# Shaping a nanobody around a loop histidine of an MmcQ/YjbR protein

A histidine, set in a short loop between two strands and flanked by acidic residues, marked the site on this target, an MmcQ/YjbR family DNA-binding protein from Pandoraea. The binder was a nanobody. All structures and outcomes here are computational predictions, and none has been tested experimentally.

Target sequence: MPSTISNSLLWIFEPLENDETFIPRKMFGADVAYVHGEQCLAVIDRDAPWDGLLVCTSREHHASLMGEMPVLRPHPVLGKWLYLPQSEAEFESVARHLTARVLAGDPRIGVEPKPRKPRKPRQPGK

Starting nanobody: DVQLQASGGGSVQAGGSLRLSCVASQNVSSLKATGWYRQVPGSQRERVALITNAGKTLAGSVEGRFTISRDNAKNSIYLQMNNLKPEDSAVYYCRAFKGQLYWGQGTQVTVSS

This is the structural model for those sequences.
């Protein structure tokens, strides 16, 4: 279990921890969940609009996801993703619904990570 | 590490059927998040069907028409595609997770109206 010292929203990822494809990553004060090999969710505990849960998705899924969960909105900076502000009265219930959809493999949630250059090559014998 | 070989694509009239096959170089029971994705030129690859610990899921646009399955004896993952539509035309890729993602080569599916 990773440390939760700096992010009070890590409890959102707890249902994902039993899936062997779950890989948590830290990115500039956000915690990101990879599930089934895709980047699915991010939680951030700062000031709006970086206060809550980001749903990693594409614009083609916005209408369907927002129709199902009307409290979601496009993130004002990362507009391809949807945003669930922590201030929403339904925050906890919608966050739990989203993690269940991620575990089920909902095709509307998850983005393929862009290819990255490998880290410095491992020397022989390391 | 894991090699995946996809096949079964081709051309078919709307309303027709195709079955895609993906043969794995390892025991498919050791692979996780196995499934099928598709891509049209100029678009991101999209998930079509996936087998997870929670069961099987299909994209909404193919639900009721496509079925995903595994055959452990043949080390294979299948996508049965029925009632095909022109919007199903794409390159289809199988993939699996074992510590990291592995992708097969694409197989072209073309559905004419």
């Amino acid at each position: 279990m990773p440390s939760t010292i700096s992010n009070s929203l890590l409890w959102i990822f707890e249902p994902l921890e039993n899936d062997e494809t779950f890989i948590p990553r830290k990115m500039f004060g956000a915690d990101v969940a990879y599930v089934h090999g895709e980047q699915c969710l991010a939680v951030i505990d700062r000031d709006a609009p970086w206060d809550g849960l980001l749903v990693c998705t594409s614009r083609e899924h916005h209408a369907s996801l927002m129709g199902e969960m009307p409290v979601l909105r496009p993130h004002p900076v990362l507009g391809k993703w949807l945003y669930l502000p922590q201030s929403e009265a339904e925050f906890e219930s919608v966050a739990r619904h989203l993690t269940a959809r991620v575990l089920a493999g909902d095709p509307r949630i998850g983005v393929e990570p862009k290819p990255r250059k490998p880290r410095k090559p491992r020397q022989p014998g390391k | 590490d894991v090699q995946l070989q996809a096949s079964g694509g081709g051309s078919v009239q709307a309303g027709g059927s195709l079955r895609l096959s993906c043969v794995a170089s390892q025991n498919v029971s050791s692979l996780k998040a196995t499934g099928w994705y598709r891509q049209v030129p100029g678009s991101q690859r999209e998930r079509v069907a996936l087998i997870t610990n929670a069961g099987k899921t299909l994209a909404g646009s193919v639900e009721g028409r496509f079925t995903i399955s595994r055959d452990n004896a043949k080390n294979s993952i299948y996508l049965q595609m029925n009632n095909l539509k022109p919007e199903d035309s794409a390159v289809y890729y199988c993939r699996a997770f074992k510590g990291q993602l592995y992708w097969g080569q694409g197989t072209q599916v073309t559905v004419s109206s």

Residues are numbered sequentially along each chain, not by an antibody scheme. The histidine was target His36, and the starting nanobody surrounded it with Ala33 of CDR1, Leu50 and Thr52 of CDR2, and Arg95 of CDR3. Framework residues Tyr37 and Arg47 engaged target Glu38, while CDR2 also lay along target Ala104 and Gly105. Each candidate was made from the best design so far, called the parent, and compared with it.

## 1. G55R

G55R, in CDR2, ranked lower than the starting design. Binder Gly55 had made no steady contact with the target, and with arginine there the complex could not be modelled with confidence. The contacts offered no explanation, and the starting design remained the parent.

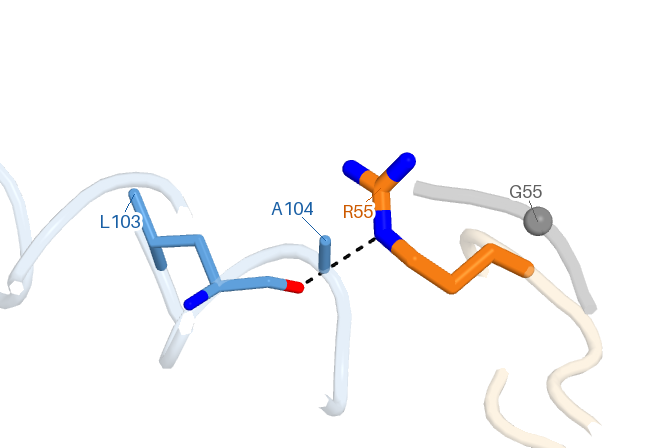
G55R near target Leu103 and Ala104, with the old side chain gray, the new one orange and target residues blue. Here and below, any dashes link polar atoms that lie close in one sampled model; a bond that most other predictions lack is treated as absent in the text.

## 2. A33S and L101V

A33S in CDR1, together with L101V in CDR3, improved predicted binding. Ser33 still lay against target His36, and Val101 against Gly37, but the nanobody shifted on the surface. Binder Arg95 gained a salt bridge to Glu112 and Phe97 reached His36, while Leu50 left His36 and Phe97 left Ile23.

The new seating may have been the benefit, though neither substitution could be credited alone. Both were carried forward.

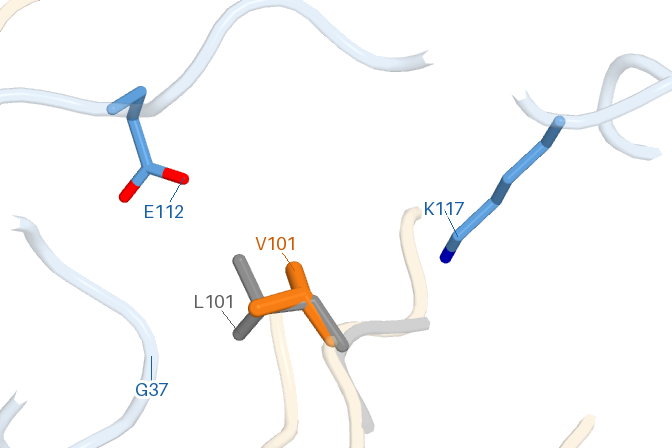
L101V with target Gly37, Glu112 and Lys117, the old binder laid onto the new pose.

## 3. R95F and F97I

With R95F and F97I, both in CDR3, the candidate was far inferior by the score. In the parent, Arg95 hydrogen-bonded to the backbone of target His36 and paired with Glu112, while Phe97 covered Thr21, His36 and Gly37. Phenylalanine cannot supply arginine's polar bonds, and isoleucine lacks a flat ring. No reliable pose emerged, and either loss could have been responsible.

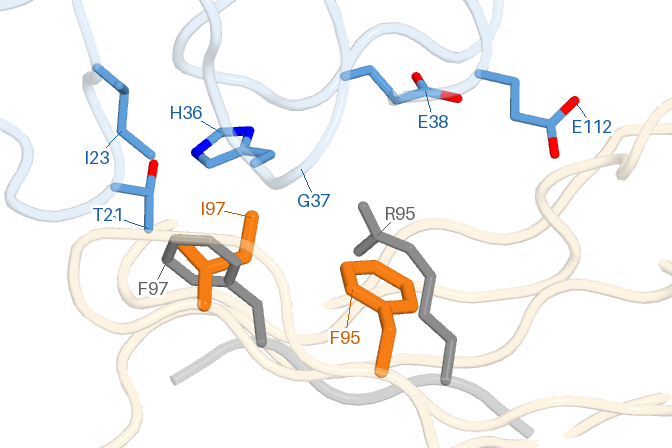
F97I and R95F with target Thr21, Ile23, His36, Gly37, Glu38 and Glu112.

## 4. R95H and F97M

R95H with F97M also underperformed badly in silico. Histidine is shorter than arginine and mostly uncharged, so it was probably a poor partner for target Glu112. Methionine kept position 97 hydrophobic but replaced the ring over His36 and Gly37 with a flexible chain. The placement became uncertain, and the two effects could not be separated.

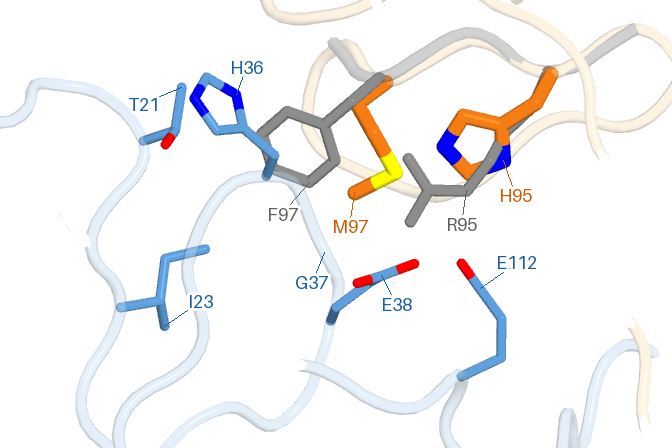
F97M and R95H with target Thr21, Ile23, His36, Gly37, Glu38 and Glu112, the variant laid onto the parent's pose.

## 5. V101A

V101A sharply reduced predicted binding. Binder Val101 had rested on target Gly37, and trimming it to alanine left no dependable pose. Glycine has no side chain to offer, so the binder probably needed to supply the bulk for this contact, as both leucine and valine had.

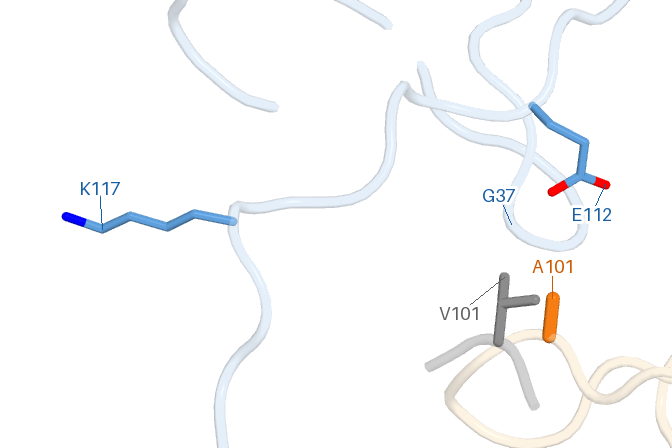
V101A with target Gly37, Glu112 and Lys117.

## 6. T57N

The T57N candidate, altered in CDR2, was predicted to bind more weakly. Asn57 kept threonine's contact with target Gly105 and added a hydrogen bond to the Ala104 backbone, and binder Leu50 returned to His36. These gains did not explain the result. Threonine's compact, branched shape may simply have suited this stretch of backbone better.

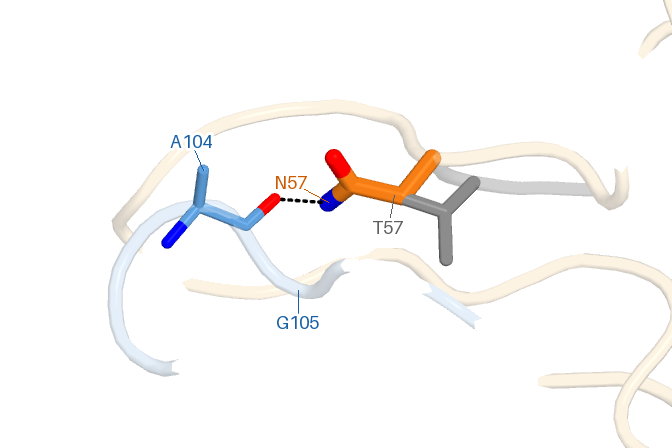
T57N beside target Ala104 and Gly105.

## 7. A54S

A54S left predicted binding essentially unchanged. This CDR2 residue only grazed target Leu103, whether as alanine or serine, and the added hydroxyl found no partner on the target. The parent was retained.

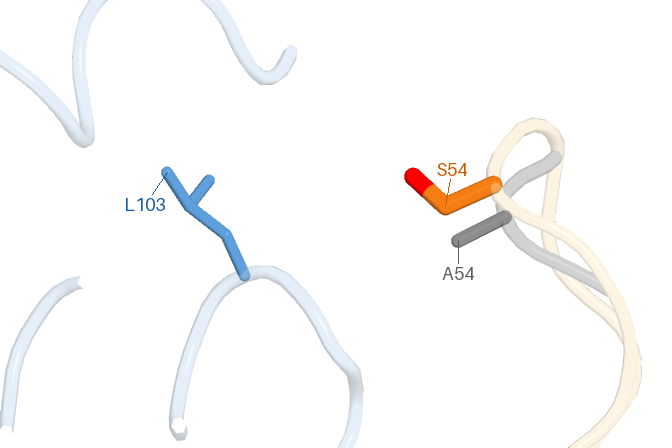
A54S beside target Leu103.

## 8. K32L, T34S and L58Y

K32L and T34S in CDR1, with L58Y in CDR2, ranked about level with the parent. Leu32 gave up lysine's salt bridge to target Glu20 but still lay against Glu20 and Thr21. Position 34 had no steady target contact before or after, position 58 only brushed Pro107, and binder Leu50 regained His36. A neutral total could have hidden opposing effects, and none of the substitutions was carried forward.

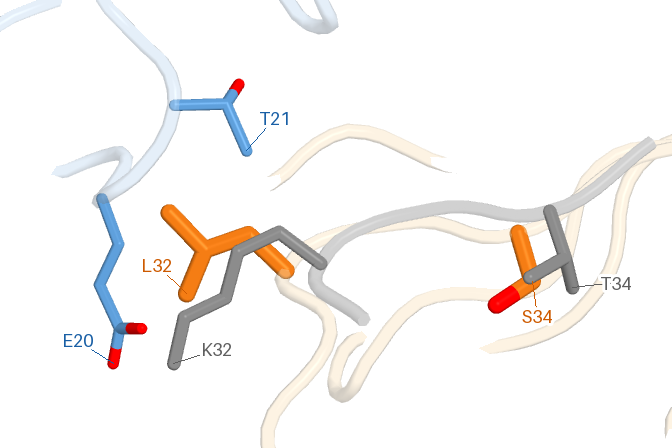
K32L and T34S with target Glu20 and Thr21.

## 9. K32R and L58Q

Predicted binding fell steeply with K32R and L58Q. Arginine preserved the charge that had paired Lys32 with target Glu20, and Leu58 had been only marginally in contact with Pro107, yet the model could no longer settle on a pose. The old contacts did not account for this, but keeping a positive charge at position 32 was evidently not enough.

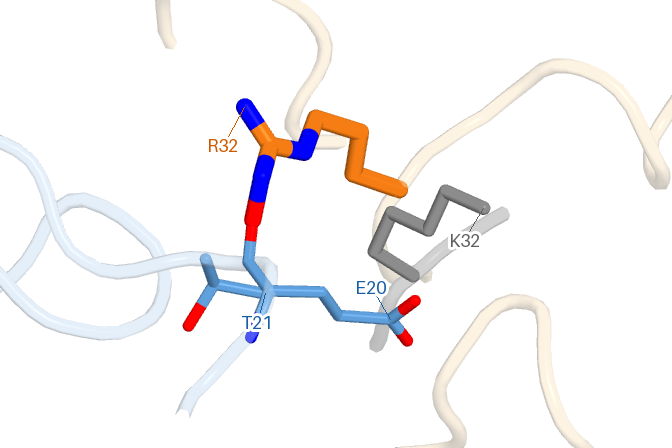
K32R with target Glu20 and Thr21.

## 10. F97Y and V101P

The candidate carrying F97Y and V101P ranked far lower. Both parent residues had rested on target Gly37, and no trustworthy complex was found after the change. Tyrosine brought a hydroxyl that may have had no room, while proline removed a backbone NH and could have distorted CDR3. Either might have sufficed.

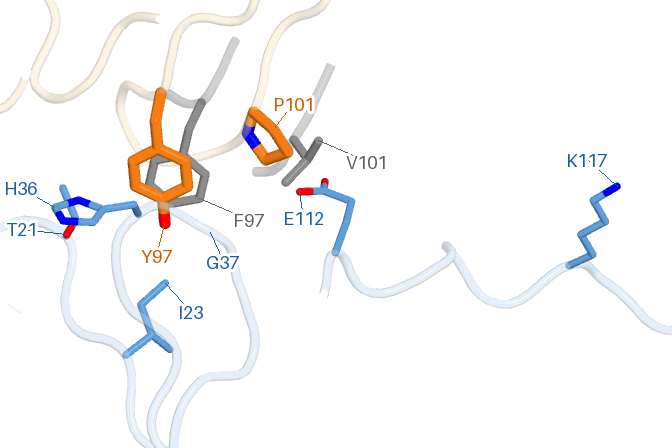
F97Y and V101P with target Thr21, Ile23, His36, Gly37, Glu112 and Lys117.

## 11. F97N

F97N on its own was far inferior to the parent by the score. A small polar amide replaced the ring spanning target Thr21, His36 and Gly37, and the pose became unreliable. This isolated position 97 as important, probably because a broad nonpolar face fitted well against the histidine loop.

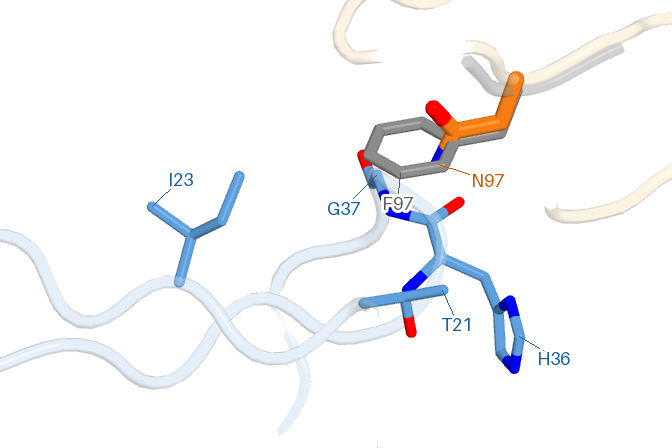
F97N with target Thr21, Ile23, His36 and Gly37, the variant laid onto the parent's pose.

## 12. S33H, T57N and F97W

Together, S33H, T57N and F97W underperformed the parent in silico. His33 kept the contact with target His36, reached Thr21 and hydrogen-bonded to Asp19, while Asn57 touched Pro107 as well as Gly105. Trp97, however, lay on Glu20 and Thr21 and no longer covered His36 and Gly37.

Elsewhere, binder Arg47 gained hydrogen bonds to the backbone of Asp106 and Ile109, and Leu50 regained His36, but Lys32 lost Thr21 and Thr52 lost His36. The displaced ring may have been costly, although T57N had already been unfavorable alone.

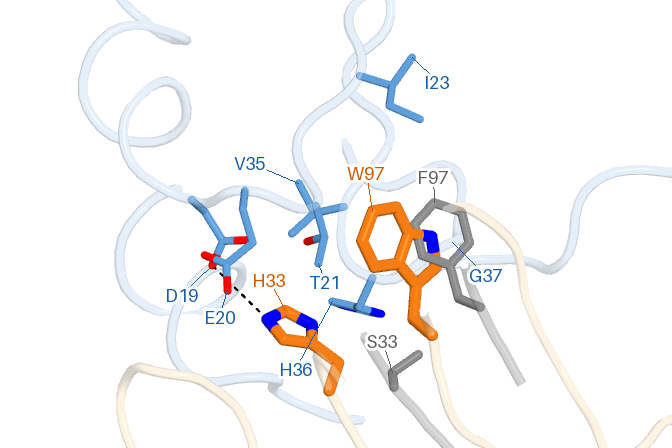
F97W and S33H with target Asp19, Glu20, Thr21, Ile23, Val35, His36 and Gly37.

## 13. K32L and S33L

K32L paired with S33L was predicted to bind much more weakly. The parent's Lys32 had met target Glu20 and Thr21, and Ser33 had sat against His36, but the double leucine could not be placed convincingly. Since Leu32 had been tolerated in candidate 8, suspicion fell on Leu33, whose branched side chain may have crowded the histidine.

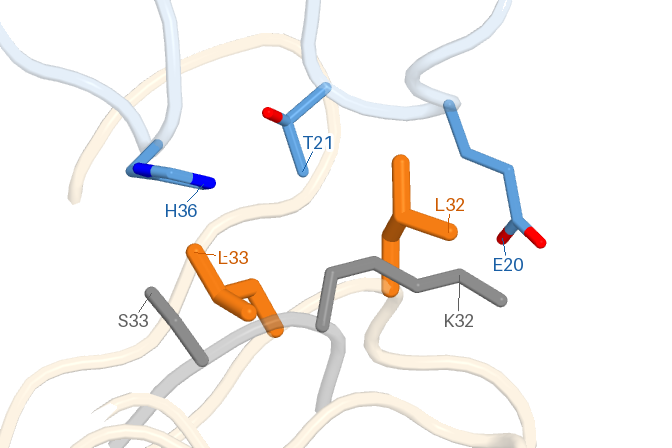
K32L and S33L with target Glu20, Thr21 and His36.

## 14. R95L

R95L alone greatly reduced predicted binding. Leucine could provide neither the hydrogen bond to the target His36 backbone nor the salt bridge to Glu112, and no credible pose remained. With the phenylalanine and histidine candidates, this suggested that the position needed arginine's reach, charge and hydrogen-bond donors.

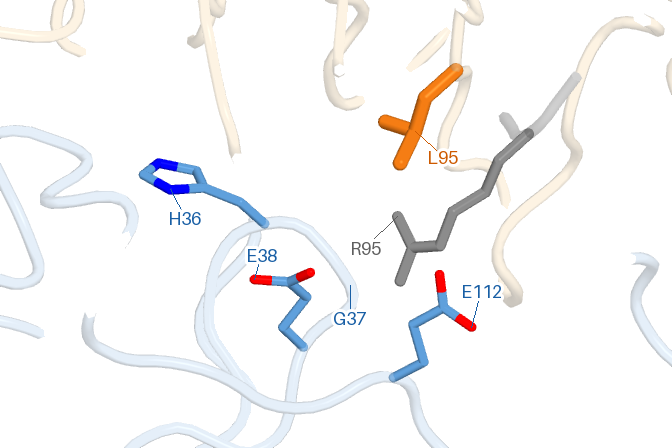
R95L with target His36, Gly37, Glu38 and Glu112.

## 15. K32L

As a single substitution, K32L outperformed the parent in silico. Leu32 stayed against target Glu20 and Thr21, without the salt bridge. An exposed ion pair often gains little over contact with water, so nonpolar packing may have been worth more here.

The result also implied that the accompanying substitutions had held back candidates 8 and 13. K32L was carried forward.

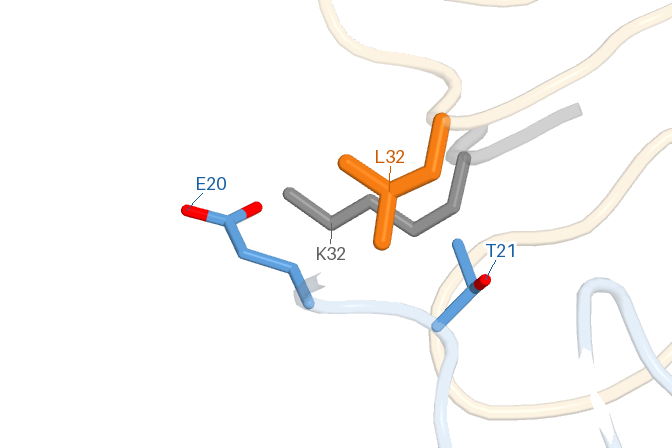
K32L with target Glu20 and Thr21.

## 16. S33A, T52H and G55R

S33A, T52H and G55R together gave a design predicted to bind much more tightly. Where Thr52 had touched target His36, His52 lay on Thr21 and hydrogen-bonded to both Asp19 and Thr21. Arg55, replacing a glycine with no steady contact, rested on Ala104 and hydrogen-bonded to the backbone of Leu103. Ala33 retained only a light touch on His36.

Binder Asn53 also gained a hydrogen bond to Asp19, and Arg47 gained bonds to His36 and the Ile109 backbone. CDR2 thus appeared to be held on both sides, by an acidic loop and by the end of a helix, where free carbonyls suit arginine. G55R alone had ranked lower in the starting design, so its effect seemed to depend on context. No single substitution could be credited, and all three entered the parent.

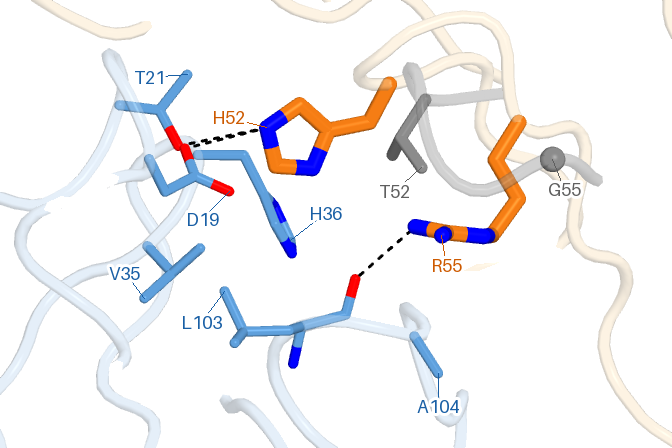
T52H and G55R with target Asp19, Thr21, Val35, His36, Leu103 and Ala104.

## 17. N53Q and T57L

N53Q with T57L, both in CDR2, ranked lower. The longer Gln53 lost asparagine's hydrogen bond to target Asp19 and only skimmed Asp19 and Glu20, while Leu57 kept the contact with Gly105. Binder His52 lost its hydrogen bond to Thr21, and Arg47 its bond to His36. The polar network probably depended on close spacing, though either substitution could have disturbed it. The parent was kept.

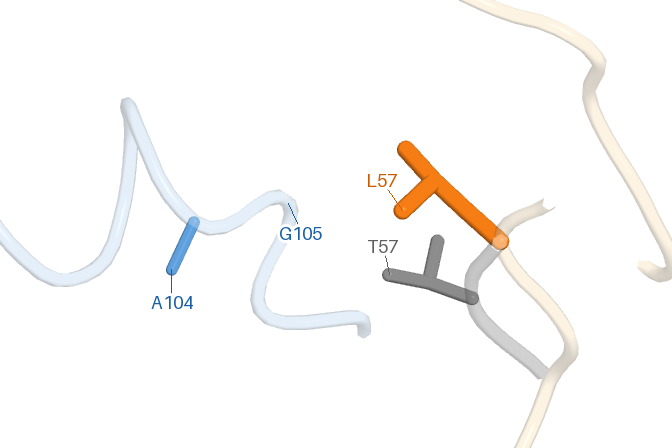
T57L beside target Ala104 and Gly105.

## What the target wanted from a binder

Candidate 16 was the best design overall. It ranked far above the start and had a confidently predicted interface. It differed by K32L, T52H, G55R and L101V, with position 33 back at alanine.

Final nanobody: DVQLQASGGGSVQAGGSLRLSCVASQNVSSLLATGWYRQVPGSQRERVALIHNARKTLAGSVEGRFTISRDNAKNSIYLQMNNLKPEDSAVYYCRAFKGQVYWGQGTQVTVSS

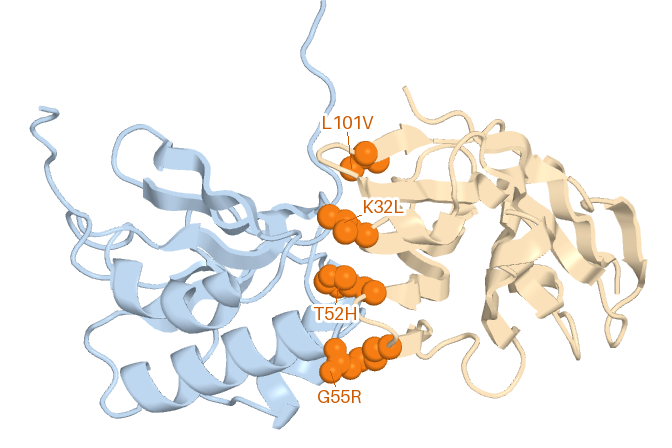
The final complex, with the target pale blue, the binder pale orange and side chains that differ from the start as orange spheres.

The predictions favored a firm CDR3 hold on target His36 and Gly37. That meant arginine at binder position 95 to reach the His36 backbone and Glu112, phenylalanine at 97 to cover the loop, and an aliphatic residue larger than alanine, such as valine, at 101. Framework Tyr37 and Arg47 engaged Glu38, and Trp103 lay on Glu112, though none was varied. Nor was binder Glu46, which remained near the like charge of target Glu60.

Along the target's Asp19 to Thr21 loop, the models preferred leucine to lysine at binder position 32, with His52 and Asn53 as hydrogen-bonding partners. Near target Leu103 to Gly105, they favored compact Thr57 and, in the company of His52 and Ala33, Arg55.

The predictions argued against replacing Arg95 or Phe97, shrinking position 101 to alanine, and putting anything bulky at 33. Counting polar bonds was a poor guide, since one candidate gained a hydrogen bond and ranked lower, while another shed a salt bridge and ranked higher.